Binder design against a Corynebacterium MmcQ/YjbR family protein

A tryptophan on a beta strand, with lysines on either side of it in the site, marks the binding surface of this MmcQ/YjbR family DNA-binding protein from Corynebacterium. The structures and affinities described here were all predicted, and none was measured.

Target sequence: MSLSPSLHSLVRDVALQQANAEEMPFAGTWEAFKVKGKWFALLGMLNGKQILNVKVDPFEGERLRETYRGITPGYHMNKRHWITITEGEDVPAELVKELVVDSYRLVSGL

Starting binder, 69 residues: MSLRERFRRRARRVLREVFRVENVEEYLNYIMEEVDFEDIDEENVDDEEFMEFIVSSYIPEFRRKLRSR

A model of the two together, with the target as the first chain:
Amino acid sequence: MSLSPSLHSLVRDVALQQANAEEMPFAGTWEAFKVKGKWFALLGMLNGKQILNVKVDPFEGERLRETYRGITPGYHMNKRHWITITEGEDVPAELVKELVVDSYRLVSGL
Amino acid sequence: MSLRERFRRRARRVLREVFRVENVEEYLNYIMEEVDFEDIDEENVDDEEFMEFIVSSYIPEFRRKLRSR
Repeated sequence: MSLSPSLHSLVRDVALQQANAEEMPFAGTWEAFKVKGKWFALLGMLNGKQILNVKVDPFEGERLRETYRGITPGYHMNKRHWITITEGEDVPAELVKELVVDSYRLVSGL
Repeated sequence: MSLRERFRRRARRVLREVFRVENVEEYLNYIMEEVDFEDIDEENVDDEEFMEFIVSSYIPEFRRKLRSR
């Protein structure tokens, strides 16, 4: 076992534990997870680093971006409703897991 | 041109030219119904790689829908 799982591996494990979550077929460097036909987590690469996009409440997204260097406005996504988490920064693995679950709940409960 | 119309034009081209699906307008109509345009950054509709990724994520869904109808 490596010293720690990669961001993508961690997210994939959490996302696929969610009820009715579907992993979309992989194309290029992107991978997506959906519930009820809507994205709740996207995996990609940016500047050689693994990234995660998740949906958030805009108020919470603003707070997260102000708190963590590793959290920025959603890359390729709506900047109010999505954030990007970059591997190798200041975001703890437990927070990554929480954000994936929160995104799933936001998308599935709407 | 609205984001929705720009997306439609790009997605049609990707379906026809990259994925070469047999019933482009049927796939396109499905995609246009399913996409939440609040998720999409207006500035990235011109990014071909990302558009290909978006479109590709819907193709298996529609194929499953056709088989299970």

An acidic binder loop (Asp36, Asp39, Asp41) formed salt bridges with target Lys38, Lys55 and Lys79. The binder's third helix laid Phe50, Phe53 and Ile54 against target His76, Trp30, Leu42 and that tryptophan, Trp39. Each variant carried one binder replacement and was compared with the working design, the best up to that point.

Ile54Met left predicted affinity about the same. Methionine rested on target Trp39 as isoleucine had, suggesting that either hydrophobic side chain could cover this ring. Ile54 stayed.

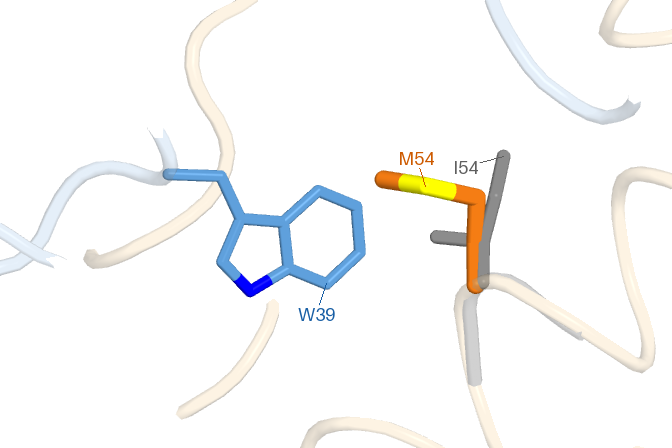
Ile54Met beside target Trp39, with the old binder overlaid on the new pose, the old side chain gray, the new one orange and target residues blue. In every panel, a dashed line is a polar contact in that particular model; the discussion ignores those that don't recur across predictions.

Asp41His lowered predicted affinity and was dropped. The loop aspartate had paired with target Lys79, which a mostly neutral histidine would do poorly. The variant could not be placed reliably on the target, however, so the cause remained uncertain.

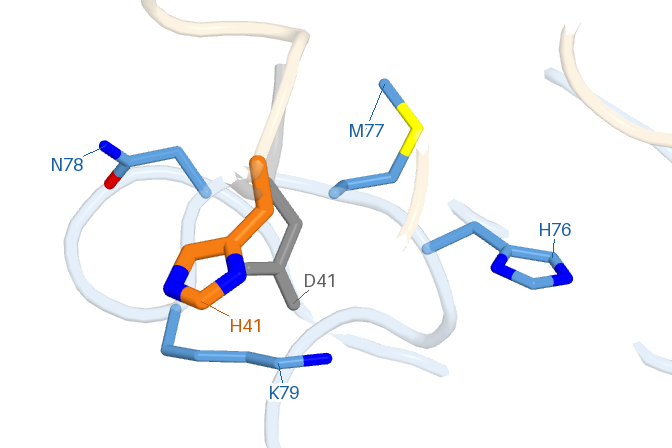
Asp41His overlaid on the earlier pose, near target His76, Met77, Asn78 and Lys79.

With Ser57Ile, predicted affinity hardly moved. The serine in the third helix had only grazed target Trp39. Isoleucine packed against it, but this added contact brought no evident benefit, and serine stayed.

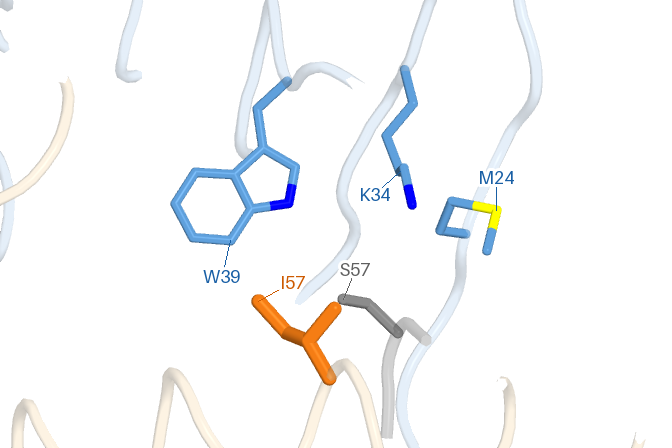
Ser57Ile with target Met24, Lys34 and Trp39.

Phe53Met also gave similar predicted affinity and was not kept. Phenylalanine had lain against target Trp30 and Leu42, whereas methionine met Phe26, Ala27 and Trp30. One set of nonpolar contacts had apparently substituted for another.

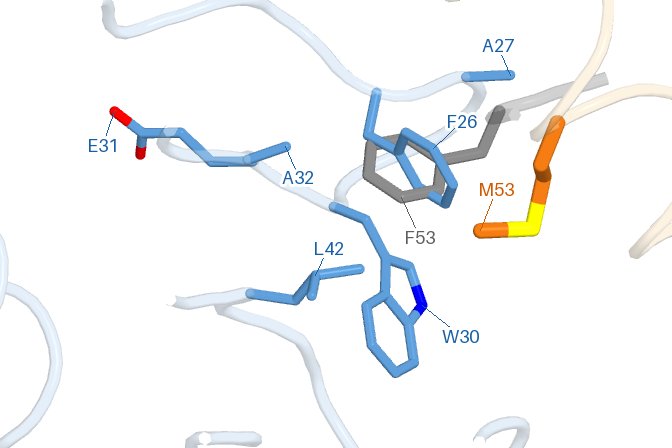
Phe53Met among target Phe26, Ala27, Trp30 and Leu42.

Phe50Tyr made predicted affinity much higher and became the working design. The ring still packed on target His76, and the new hydroxyl could account for an added hydrogen bond to that residue's backbone. Binder Glu38 also gained a backbone hydrogen bond to target Trp82, and Ser57 settled against Trp39. A polar anchor at position 50 may have seated the whole interface better.

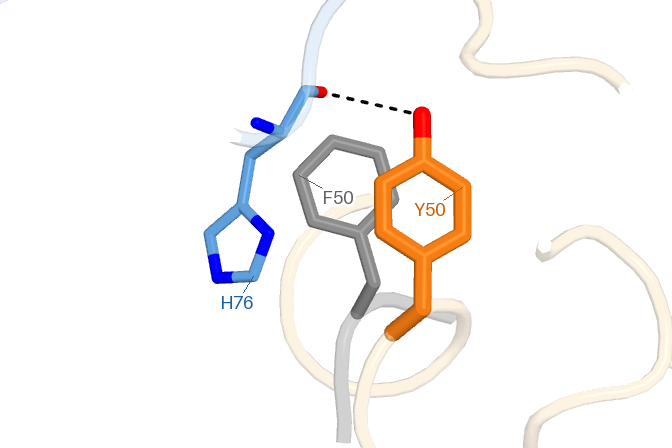
Phe50Tyr at target His76, with the old binder overlaid on the new pose.

Glu34Gly made little difference to predicted affinity. This second-helix glutamate had only brushed target Gly37, and glycine held no lasting contact, so there was probably little to lose. Glu34 remained.

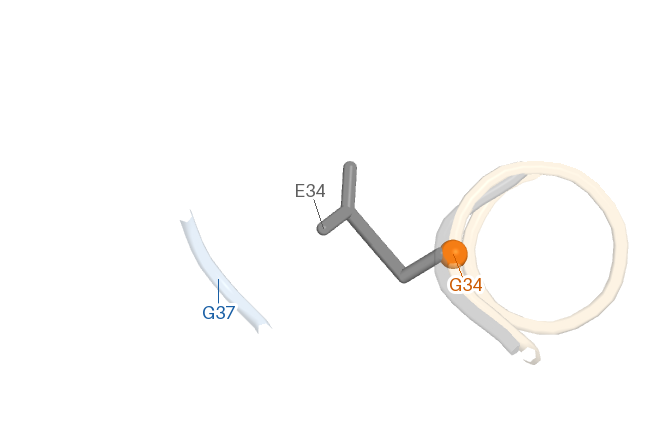
Glu34Gly near target Gly37.

Predicted affinity was essentially unchanged by Glu61Val, which was set aside. Valine kept the third helix's contact with target Met24 but gave up the salt bridge to Lys34, suggesting that this charge pair contributed little.

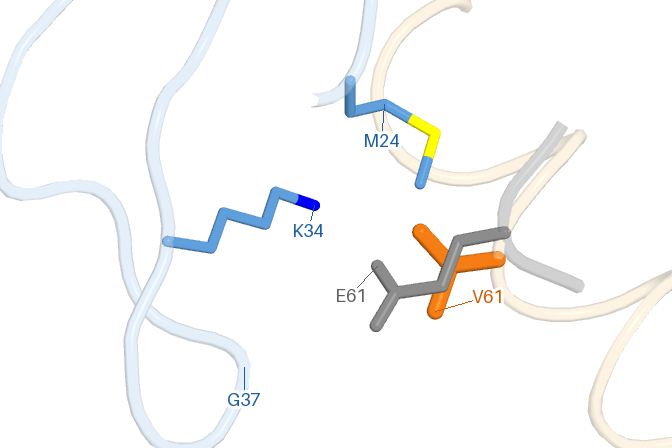
Glu61Val with target Met24, Lys34 and Gly37.

Asp36Trp was rejected with much lower predicted affinity. The loop aspartate had bridged target Lys38 and Lys55. Tryptophan packed against both lysines and Val107 but could not balance their charges, and binder Glu38 lost its contacts with target Lys55, His81 and Trp82. New hydrogen bonds elsewhere apparently did not make up for this.

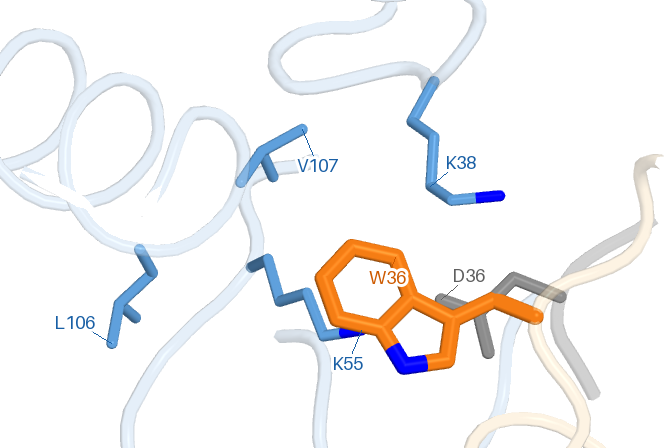
Asp36Trp with target Lys38, Lys55, Leu106 and Val107.

Phe53Gly sharply lowered predicted affinity and was discarded. In the working design, the ring had rested on target Phe26, Trp30 and His76, while glycine scarcely reached Phe26 and Ala27. Removing the side chain probably left a hydrophobic patch unfilled, and glycine may also have loosened the helix.

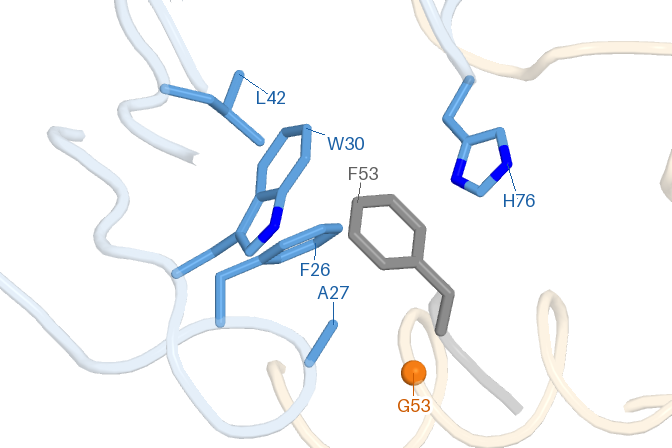
Phe53Gly among target Phe26, Ala27, Trp30, Leu42 and His76.

For Glu42Ala, predicted affinity was far lower, so glutamate stayed. This loop residue had made only a glancing contact with target Asn78, and the variant yielded no dependable pose. The contacts did not explain so large a loss.

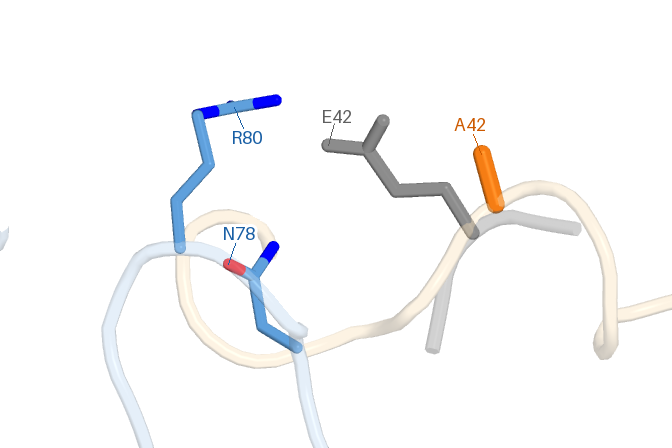
Glu42Ala overlaid on the earlier pose, near target Asn78 and Arg80.

Phe53Trp raised predicted affinity and joined Tyr50 in the working design. Tryptophan kept the contacts with target Phe26, Trp30 and His76 and added Leu42 and Met77. Its larger ring system probably filled more of the nonpolar surface between the target's strand and loops.

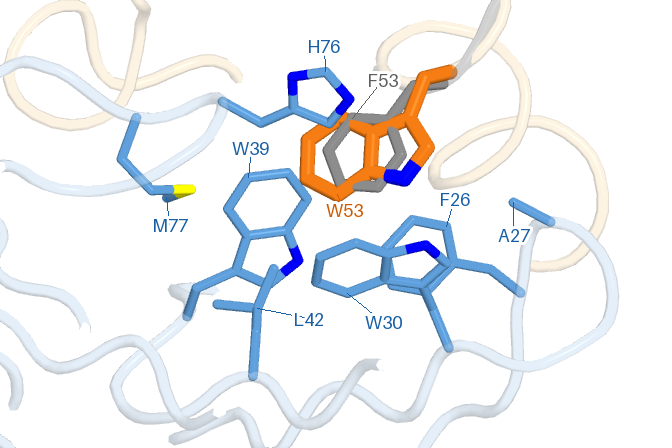
Phe53Trp among target Phe26, Trp30, Leu42, His76 and Met77.

With Ser57Phe, predicted affinity was higher, and the replacement was carried forward. Serine had touched target Phe26 and Trp39, whereas phenylalanine spanned Ala27, Trp30, Ala32, Trp39 and Leu42. Binder Tyr58 and Pro60 gained contacts with target Trp39 and Pro25, and binder Glu34 paired with target Lys34, although the Glu38 hydrogen bond to Trp82 was lost. The ring's reach may explain why it helped when isoleucine had not, though isoleucine was tried in an earlier design.

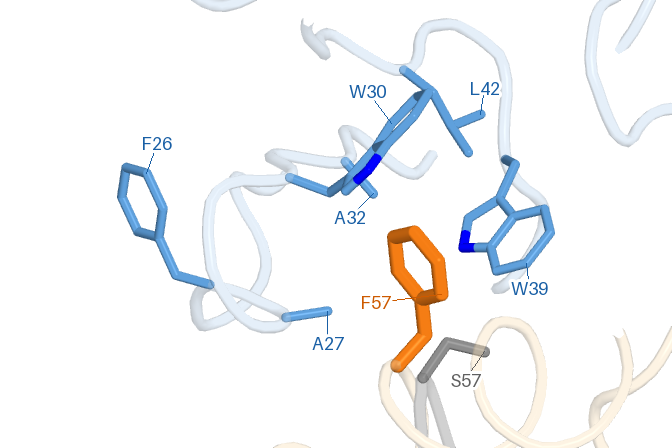
Ser57Phe among target Ala27, Trp30, Ala32, Trp39 and Leu42.

Glu38Ser gave lower predicted affinity and was not kept. The loop glutamate had packed on target Lys55 and His81 and formed a salt bridge with the lysine. Serine still touched His81 but offered Lys55 only a neutral hydrogen bond, probably a poorer match for its charge.

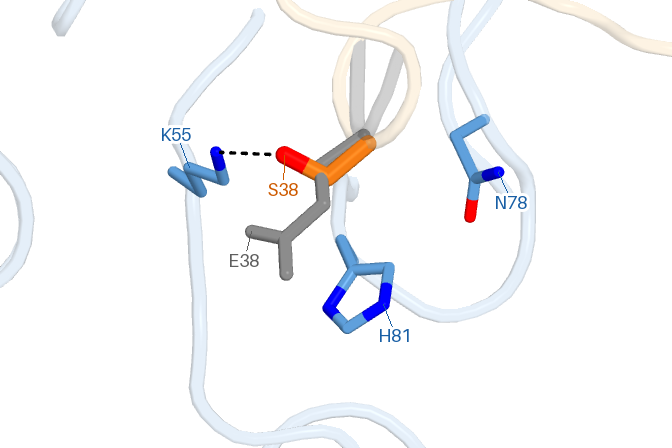
Glu38Ser with target Lys55, Asn78 and His81.

Predicted affinity fell with Ser56Asp, and serine stayed. It had sat in the third helix just within reach of target Ala27, while aspartate packed there and hydrogen-bonded to the backbone. Meanwhile, binder Phe57 lost target Ala27 and Trp30, and the bridge from binder Glu34 to target Lys34 disappeared. The new bond may have come at the expense of better packing next door.

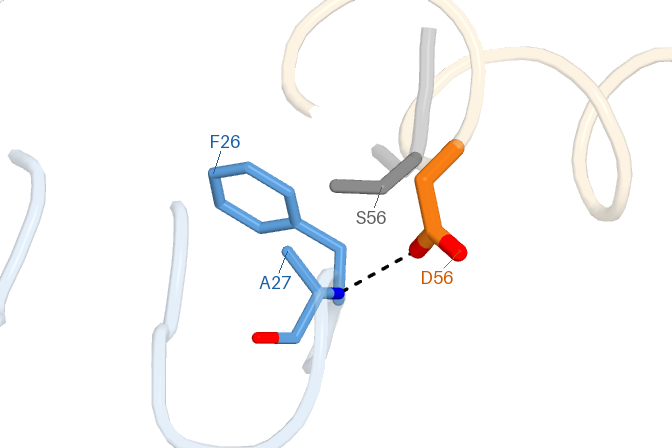
Ser56Asp beside target Phe26 and Ala27.

Asp41Pro left predicted affinity about level and was not adopted. Proline gave up the salt bridge to target Lys79, kept the contact with Met77 and added His76, while binder Glu38 gained a backbone hydrogen bond to target Asn78. Some loop contacts with target Lys55 and Trp39 were lost. The Lys79 bridge thus appeared replaceable, so its loss alone was an unlikely explanation for the histidine result.

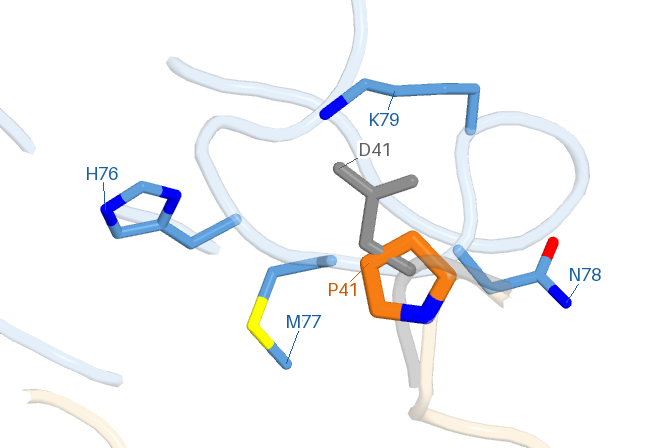
Asp41Pro with target His76, Met77, Asn78 and Lys79.

Pro60Arg brought much lower predicted affinity and was dropped. Proline, in the third helix, had rested against target Pro25. Arginine met Met24 and Phe26 instead, and the bridge from binder Glu34 to target Lys34 was lost. A long, charged side chain may have fitted this nonpolar loop poorly, or removing proline may have reshaped the helix.

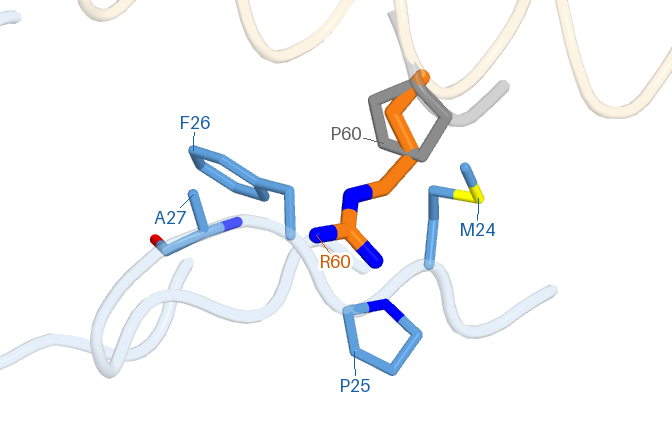
Pro60Arg beside target Met24, Pro25, Phe26 and Ala27.

Trp53Gln lowered predicted affinity, so tryptophan stayed. Glutamine kept target Trp30 and His76 but lost Leu42 and Met77, and binder Ile54 and Phe57 lost Trp39 and Ala32, respectively. As with glycine, the result suggested that this position needed hydrophobic bulk, partly to keep its neighbors seated.

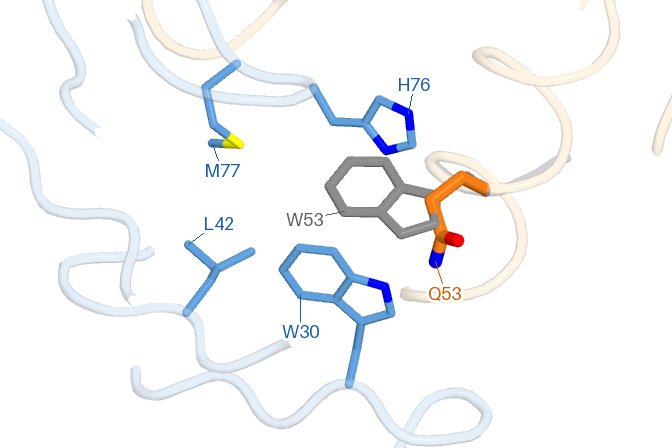
Trp53Gln among target Trp30, Leu42, His76 and Met77.

The best design overall was Phe50Tyr+Phe53Trp+Ser57Phe, with a confidently modelled interface and much higher predicted affinity than the start.

Final sequence: MSLRERFRRRARRVLREVFRVENVEEYLNYIMEEVDFEDIDEENVDDEEYMEWIVSFYIPEFRRKLRSR

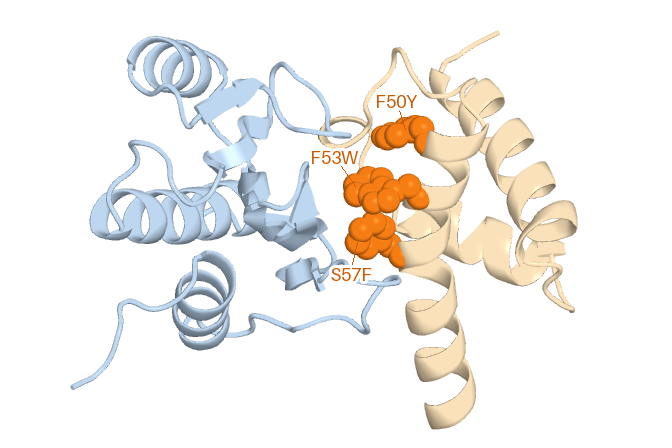
The final complex, with the target pale blue, the binder pale orange and the side chains that differ from the start as orange spheres.

The predictions favored a binder that combined an aromatic helix face with an acidic loop. On the helix, they preferred tyrosine at 50 to pack on target His76 and bond to its backbone, tryptophan at 53 to cover Trp30, Leu42, His76 and Met77, and phenylalanine at 57 to reach from Trp30 to Trp39. Position 54 accepted isoleucine or methionine. In the loop, they favored carboxylates at 36 and 38, facing target Lys38 and Lys55. Binder Asp39 linked target Lys55, Asn78 and Trp82 but was never varied. The salt bridges from binder positions 41 and 61 appeared dispensable.

The predictions argued against a small or polar residue at 53, tryptophan at 36, serine at 38, aspartate at 56 and arginine in place of Pro60. They also disfavored histidine at 41 and alanine at 42, for reasons that remained unclear. New contacts alone did not ensure higher predicted affinity: the favored replacements extended aromatic packing or anchored it with a hydrogen bond, while leaving the loop's negative charges in place.